# Tuning a nanobody against a DUF35 domain protein

The surface this nanobody covers on its target, a DUF35 domain-containing protein from Chloroflexota, is built largely from β-strands, with loops and a little helix alongside. Aromatic and aliphatic side chains are common there, interspersed with polar ones.

Target sequence: MAEYDKQLPLITASNRPFWAAAKRHELVVYKCLNCGSAYLQDSDCTTCGGPRMAWVRASGRGRVFTFCVFHQAFHPAWKGDIPYNVAYVKLDEGPLLVSNIVGCERGDISIGMPVEVVFEDITAEVTLPKFRPVK

Starting nanobody: QVQLQESGGGLVQPGGSLRLSCAASGFTSRDFMDSWVRQAPGEGREWVSSIFSESGSTMYADSVKGRFTIARDNVKNTLYLLMDSLKSDDTAVYYCARTDGLYFGEPSWGQGTQVTVSS

Backbone model:
Amino acid sequence: MAEYDKQLPLITASNRPFWAAAKRHELVVYKCLNCGSAYLQDSDCTTCGGPRMAWVRASGRGRVFTFCVFHQAFHPAWKGDIPYNVAYVKLDEGPLLVSNIVGCERGDISIGMPVEVVFEDITAEVTLPKFRPVK
Amino acid sequence: QVQLQESGGGLVQPGGSLRLSCAASGFTSRDFMDSWVRQAPGEGREWVSSIFSESGSTMYADSVKGRFTIARDNVKNTLYLLMDSLKSDDTAVYYCARTDGLYFGEPSWGQGTQVTVSS
């Protein structure tokens, strides 16, 4: 298996449960038990201010909120992947997640496109949630 | 965690200019991508421009090339969007965003600043 040479995600105490779940191939969100607002890290609810929060399993579904396709490498590790996309995926639960769209040609990516999570194991400690088109 | 605050929006006539600012505070990694994204009423959010912290390389959507300029002031930790030759279809809320690293996770967003181009 080739060595992964791209930058790894910034994992903190507040988002560690998200990444631990991704290692198990599960997508989770941190949900306010009062109003239902969801986040990808441990925080108080910014909508209602309530402290009752829990990590819950997410559907793994979302839509492309916006994206761009890069035709030049801005980091040496990405030279073999040009052209590559960076997509902001709005999860059905609300939060945005920055990732890549896989399993389709770059010309097939569109704003509003429905997507579902696909997990990519890259190190012993890190699994990335990427997204593919639904159907 | 980085916090972002946009300013500089307003009402301007077609052909006019504006400069948007996005002040950043808090900690971030050495490698990041700053972006401007806009949303017109009733439309999806459109990526406008990005700048990479390490290389300083810039990218623009075709709809704004030649009219908009993205820049960073590293001393002030401030992102700019210089908008020239404004058109009515540039009317939108403009958001700045920062993605730490390269870059799986929740982006940091500002609250947006309104730009309205009308005669």

All structures and outcomes here are computational predictions, not measurements. Each candidate mutates the best design so far and is compared with it. Mutations are always in the binder, and numbering runs sequentially along each chain, without an antibody scheme. The starting nanobody has no reliably predicted position on the target, so its contacts are unknown.

## 1. L102→M/P107→K

The CDR3 pair L102→M/P107→K comes out behind in the prediction. One mutation exchanges two hydrophobic side chains, while the other replaces a rigid ring with a flexible, charged chain. Neither design docks convincingly, so contacts cannot explain the loss or assign it to either mutation.

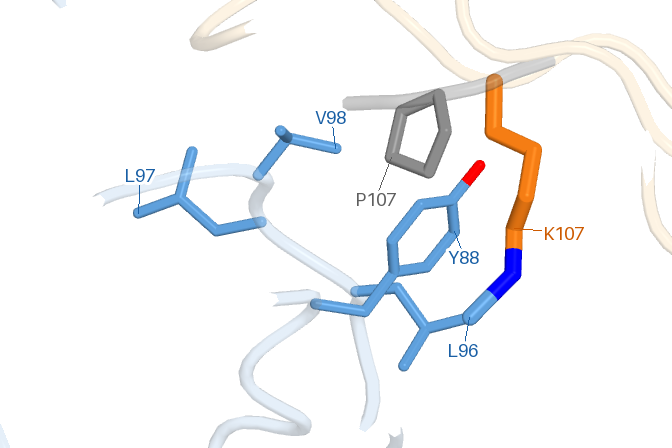
Binder mutation P107→K, with the old side chain in gray, the new one in orange and target residues Y88, L96, L97 and V98 in blue. Dashes in these pictures mark polar contacts in a single prediction; the discussion ignores those that don't recur across predictions.

## 2. S57→K

With S57→K in CDR2, the modelled interaction stays about the same. The new lysine lies against target F74, as its long hydrocarbon stem allows. A plausible contact does not necessarily bring an advantage, and the starting design is retained.

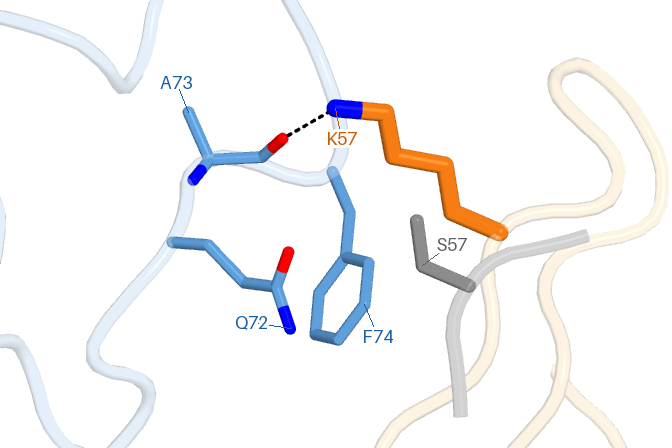
S57→K with target residues Q72, A73 and F74.

## 3. F52→V/E106→V

F52→V/E106→V makes little difference to the prediction and is set aside. It removes an aromatic ring from CDR2 and a negative charge from CDR3. The placement remains uncertain, and two negligible effects cannot be told apart from two that cancel.

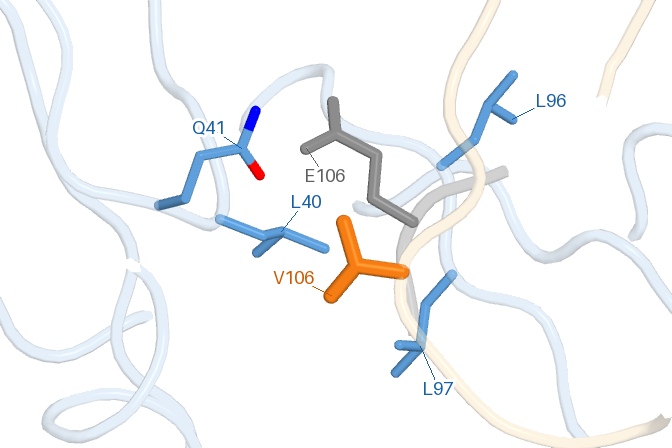
E106→V with target residues L40, Q41, L96 and L97.

## 4. D31→N/M33→W

In CDR1, D31→N/M33→W finishes roughly level with the start in the prediction. Neutralizing an acid and adding a broad aromatic ring still gives no dependable binding geometry to interpret. Neither mutation is kept.

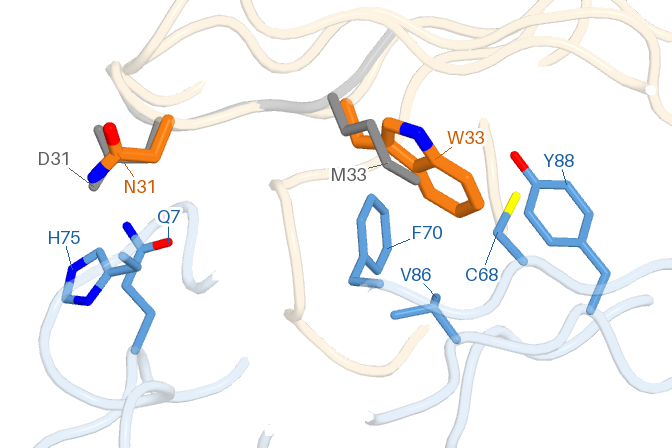
D31→N/M33→W with target residues including Q7, C68, F70 and Y88.

## 5. G101→R

G101→R leaves the modelled interaction essentially unchanged. Putting a long, positive side chain where there was none is a large chemical step, but it yields no trustworthy contacts. The binder keeps G101.

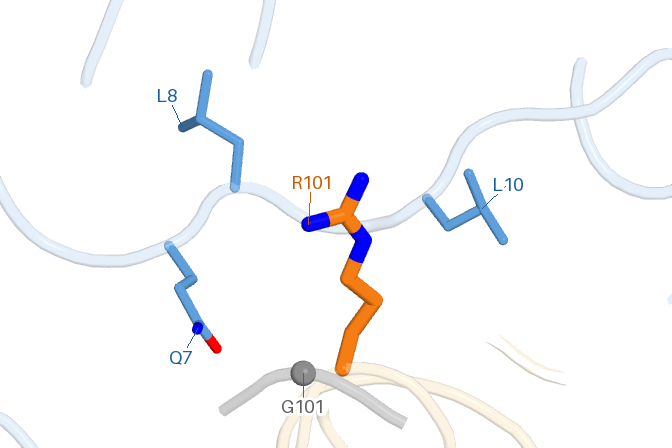
G101→R with target residues Q7, L8 and L10.

## 6. E106→W

After E106→W, the modelled interaction gets weaker, so glutamate stays. No reliable structure shows why. Since the candidate with valine here also lacks the charge and holds level, tryptophan's bulk is a possible cause, although the valine came with a second mutation.

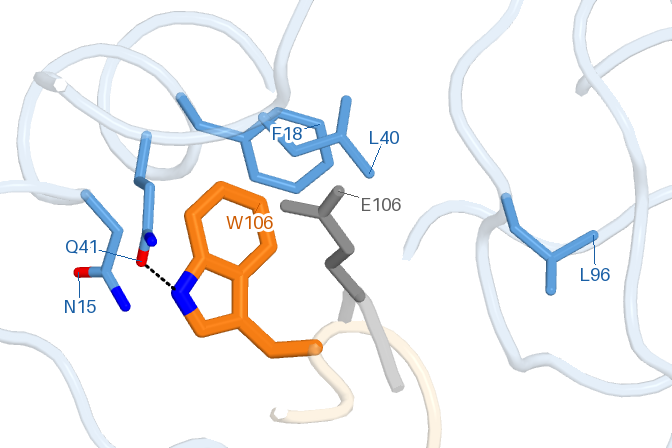
E106→W with target residues N15, F18, L40, Q41 and L96.

## 7. P107→K

On its own, P107→K falls behind the start in the prediction. The lysine could therefore account for the loss in candidate 1 without any help from L102→M. Proline may shape CDR3 or supply a useful nonpolar surface, but the docking is too uncertain to confirm either idea.

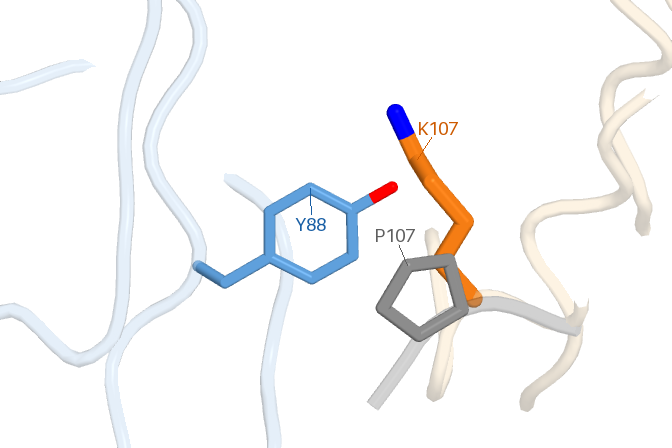
P107→K with target residue Y88, the old binder superimposed on the new pose.

## 8. Y103→L/G105→K

The prediction for Y103→L/G105→K is about even with the start. Binder L103 nestles against target W78 and V86, and the backbone of binder K105 hydrogen-bonds to that of target V98. Leucine suits such nonpolar neighbours, whereas a backbone bond does not call for lysine in particular. The pair is not carried forward.

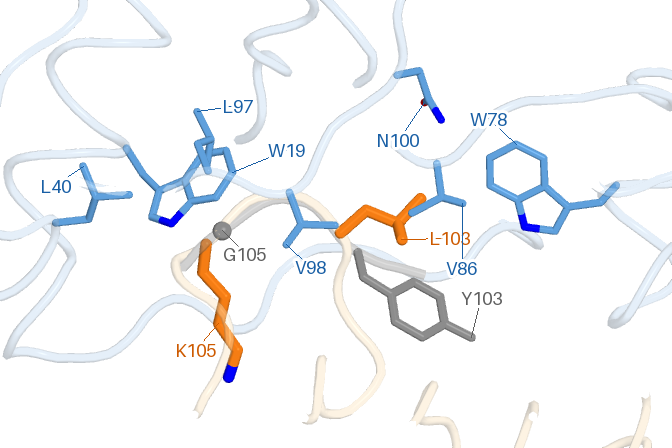
Y103→L/G105→K with target residues including W19, W78, V86 and V98.

## 9. F52→V/P107→Y

Combining F52→V/P107→Y weakens the modelled interaction, with no credible pose to explain it. F52→V also appears in the neutral candidate 3, and every candidate lacking P107 has lost ground. Suspicion thus falls on replacing the proline, though the tyrosine is not tested alone.

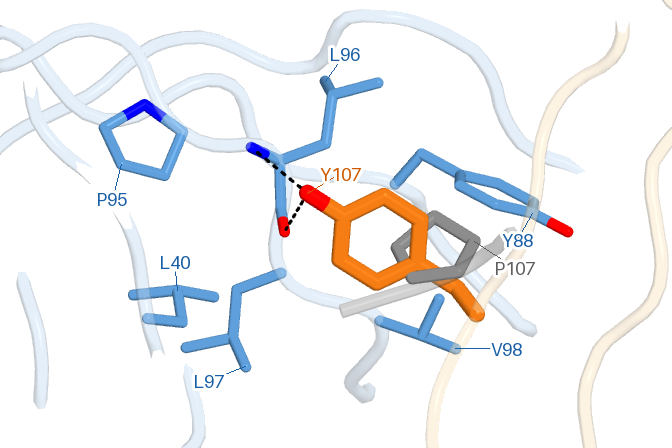
P107→Y with target residues including L40, Y88, L96 and V98.

## 10. T99→Y

T99→Y, near the base of CDR3, comes out behind in the prediction. A large ring may fit poorly where compact threonine sits, but there are no reliable contacts to check this against. The start is still the best design so far.

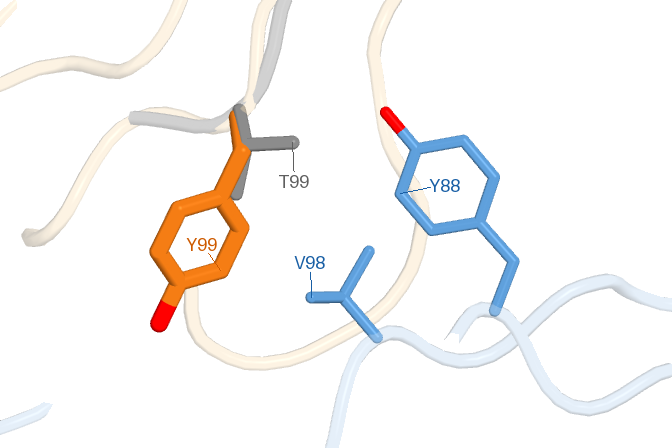
T99→Y with target residues Y88 and V98.

## 11. T99→V/L102→G

With T99→V/L102→G, the modelled interaction gets stronger. The nanobody now takes up a well-defined position, with its V99 against target V98 and its G102 just grazing target Q7 and L8.

Valine keeps threonine's branched shape but has a methyl in place of the hydroxyl, which plausibly suits a nonpolar partner. Glycine may help the loop turn. This comparison cannot divide the credit, and both mutations enter the best design so far.

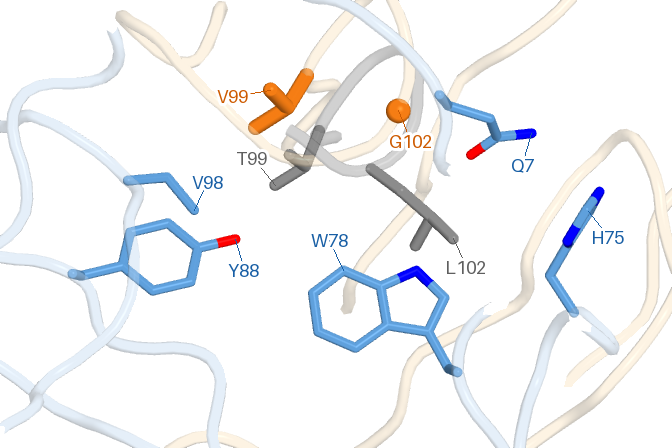
T99→V/L102→G with target residues Q7, H75, W78, Y88 and V98.

## 12. G105→L

G105→L makes the modelled interaction weaker and is dropped. Binder G105 forms a main-chain hydrogen bond with the backbone of target V98, whereas leucine loses it and only brushes target N15, L96 and V98.

Hydrogen bonds from binder Q1 to target Q41 and from binder E54 to target Q7 also disappear, as does the contact of binder Y103 with target F74. Leucine's branched bulk may hold the loop off the target strand. Length alone seems an unlikely cause, since the lysine in candidate 8 makes the backbone bond.

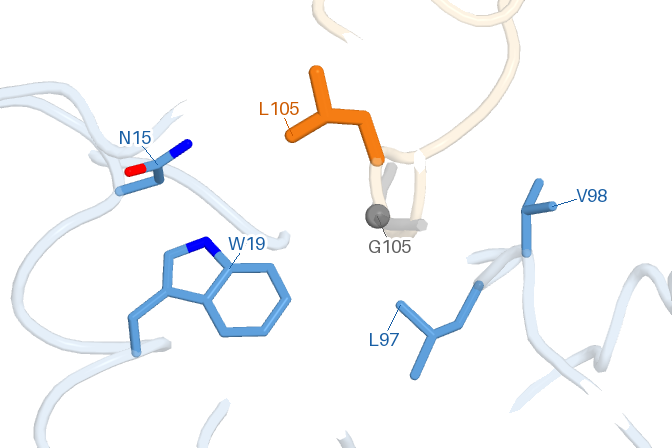
G105→L with target residues N15, W19, L97 and V98.

## 13. V99→F

V99→F lands far behind in the prediction. Valine rests against target V98, but with phenylalanine the nanobody can no longer be placed with confidence. Together with the tyrosine result, this suggests too little room for an aromatic ring, however hydrophobic. Valine stays.

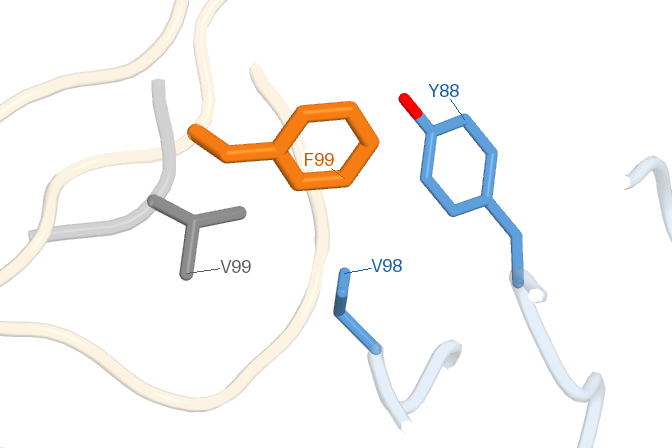
V99→F with target residues Y88 and V98.

## 14. Y103→P

Y103→P comes out ahead in the prediction and is carried forward. Proline touches the same target residues as tyrosine: F74, W78 and V86. Binder F104 also gains contact with target W78, while binder E54 loses its hydrogen bond to target Q7. This greasy patch may prefer a side chain without a hydroxyl, though proline's restraint on the backbone could also matter.

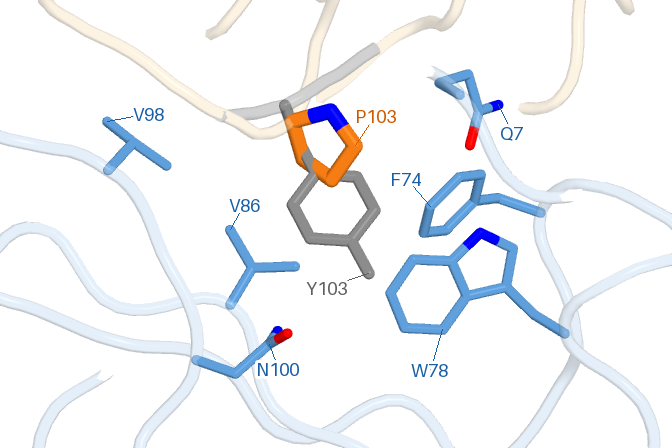
Y103→P with target residues including F74, W78, V86 and V98.

## 15. G102→L/P103→F

G102→L/P103→F strengthens the modelled interaction, giving a new best design so far. Binder L102 lies against target Q7 and F74, where glycine scarcely reached Q7. Binder F103 keeps proline's target partners, F74, W78 and V86, and offers them a larger nonpolar face.

Elsewhere, binder M33 meets target F70, and binder F27 leaves target L10. Binder F104 trades target W78 for W19 and gains a backbone hydrogen bond with target V98. From this candidate alone, either mutation could be responsible.

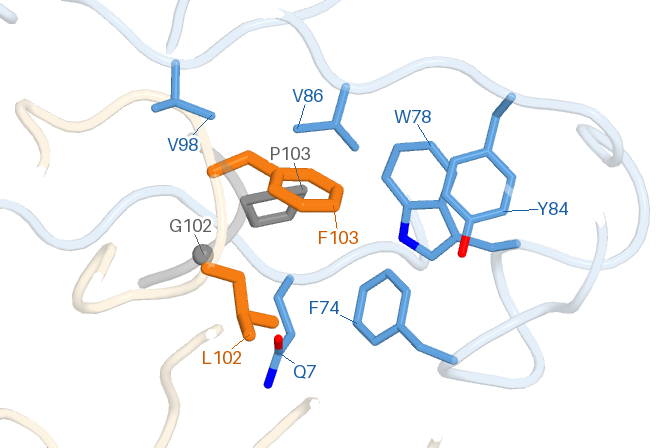
G102→L/P103→F with target residues including Q7, F74, W78 and V86.

## 16. L102→G

Applied alone, L102→G moves ahead in the prediction and is kept. Leucine's packing against target Q7 and F74 shrinks to a glancing touch on Q7. Meanwhile binder F103 reaches target V98, and binder D100 meets target L10. Binder F104 shifts from target W19 back to W78 and loses its backbone bond to target V98.

Glycine's flexibility may let its neighbours settle better, outweighing the lost contacts. This design also differs from candidate 14 only at position 103, so the two successive gains place phenylalanine above proline there.

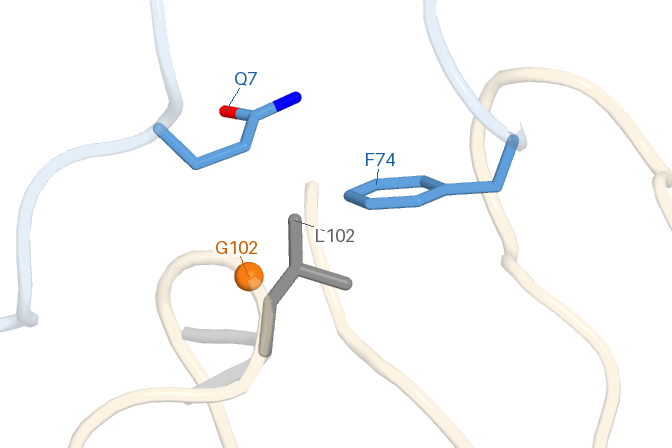
L102→G with target residues Q7 and F74.

## 17. G105→A

With G105→A, the modelled interaction gets stronger, and alanine joins the best design so far. Unlike leucine, it preserves the backbone hydrogen bond with target V98. Over in CDR1, binder R30 now lies against target Q7 and L10 and hydrogen-bonds to the backbone of target L8.

Binder S35 loses a hydrogen bond to target Y88, and binder D100 and F104 part from target L10 and W78, respectively. Alanine gains no new partner itself, so its methyl group may act by steadying the loop without crowding the strand.

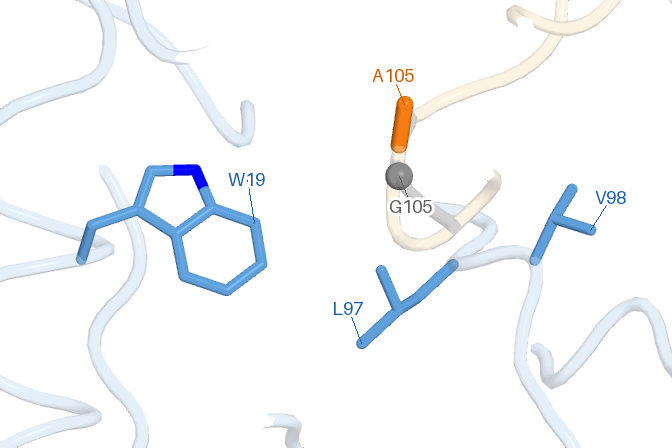
G105→A with target residues W19, L97 and V98.

## 18. F103→Y

F103→Y leaves the modelled interaction far weaker and is rejected. Phenylalanine contacts target F74, W78, V86 and V98, but tyrosine retains only V86. Binder R30 also loses its hold on target Q7, L8 and L10.

The sole chemical difference is a hydroxyl. Burying that polar group in a nonpolar patch is probably costly enough to displace the ring, which agrees with the earlier gain when proline replaces tyrosine.

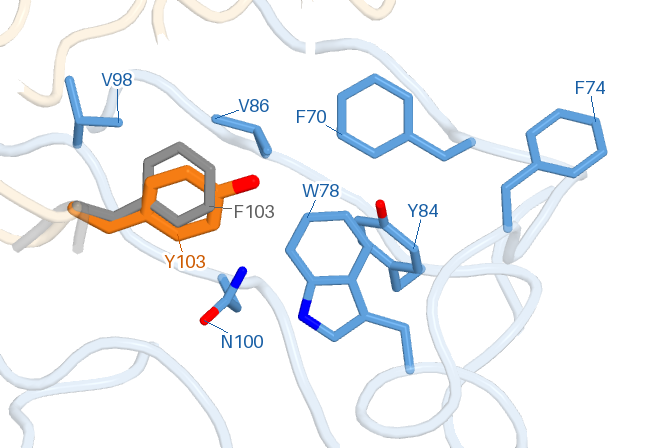
F103→Y with target residues including F74, W78, V86 and V98.

## The best design and what the target favors

Candidate 17 is the best overall, far ahead of the start in the prediction and with a confidently modelled interface. It carries T99→V/L102→G/Y103→F/G105→A, all in CDR3.

Final nanobody: QVQLQESGGGLVQPGGSLRLSCAASGFTSRDFMDSWVRQAPGEGREWVSSIFSESGSTMYADSVKGRFTIARDNVKNTLYLLMDSLKSDDTAVYYCARVDGGFFAEPSWGQGTQVTVSS

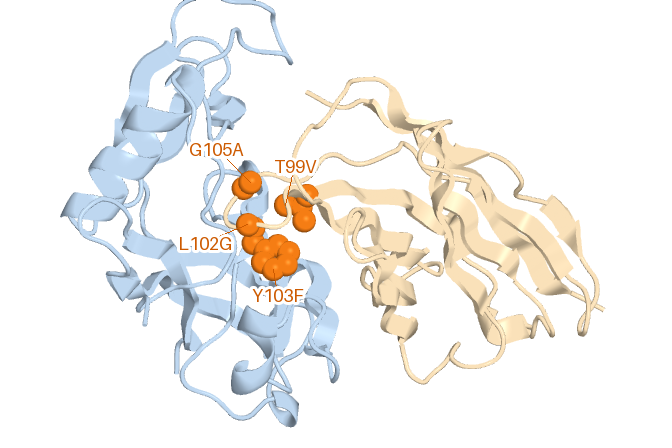
The whole final complex, with the target in pale blue, the binder in pale orange and side chains that differ from the start as orange spheres.

The predictions favor a largely hydrophobic CDR3 that pairs its backbone with a target strand. In the final model, binder F104 and A105 both form backbone hydrogen bonds with target V98, and the F104 ring contacts target P9, W19, S99 and L128 through K130. Binder P107 covers target Y88, L96 and V98, while binder E106 rests on target L40.

Unchanged residues extend this interface. Binder M33, F52, S55, S57 and M59 gather around target F70 and F74, and binder R30 holds the target loop containing Q7, L8 and L10. From the framework, R45, W47 and W109 together engage target F65, T66, C68, F70, Y88 and L96.

At the mutated positions, the predictions favor a compact nonpolar residue at 99, where valine is only ever introduced alongside another mutation, together with flexible glycine at 102, a hydroxyl-free aromatic ring at 103 and small alanine at 105. They argue against aromatic rings at 99, tyrosine at 103, leucine at 105, tryptophan at 106 and giving up the proline at 107. Added bulk appears to help where a nonpolar patch can receive it, and the surrounding loop seems best served by side chains small enough to let it lie close to the target.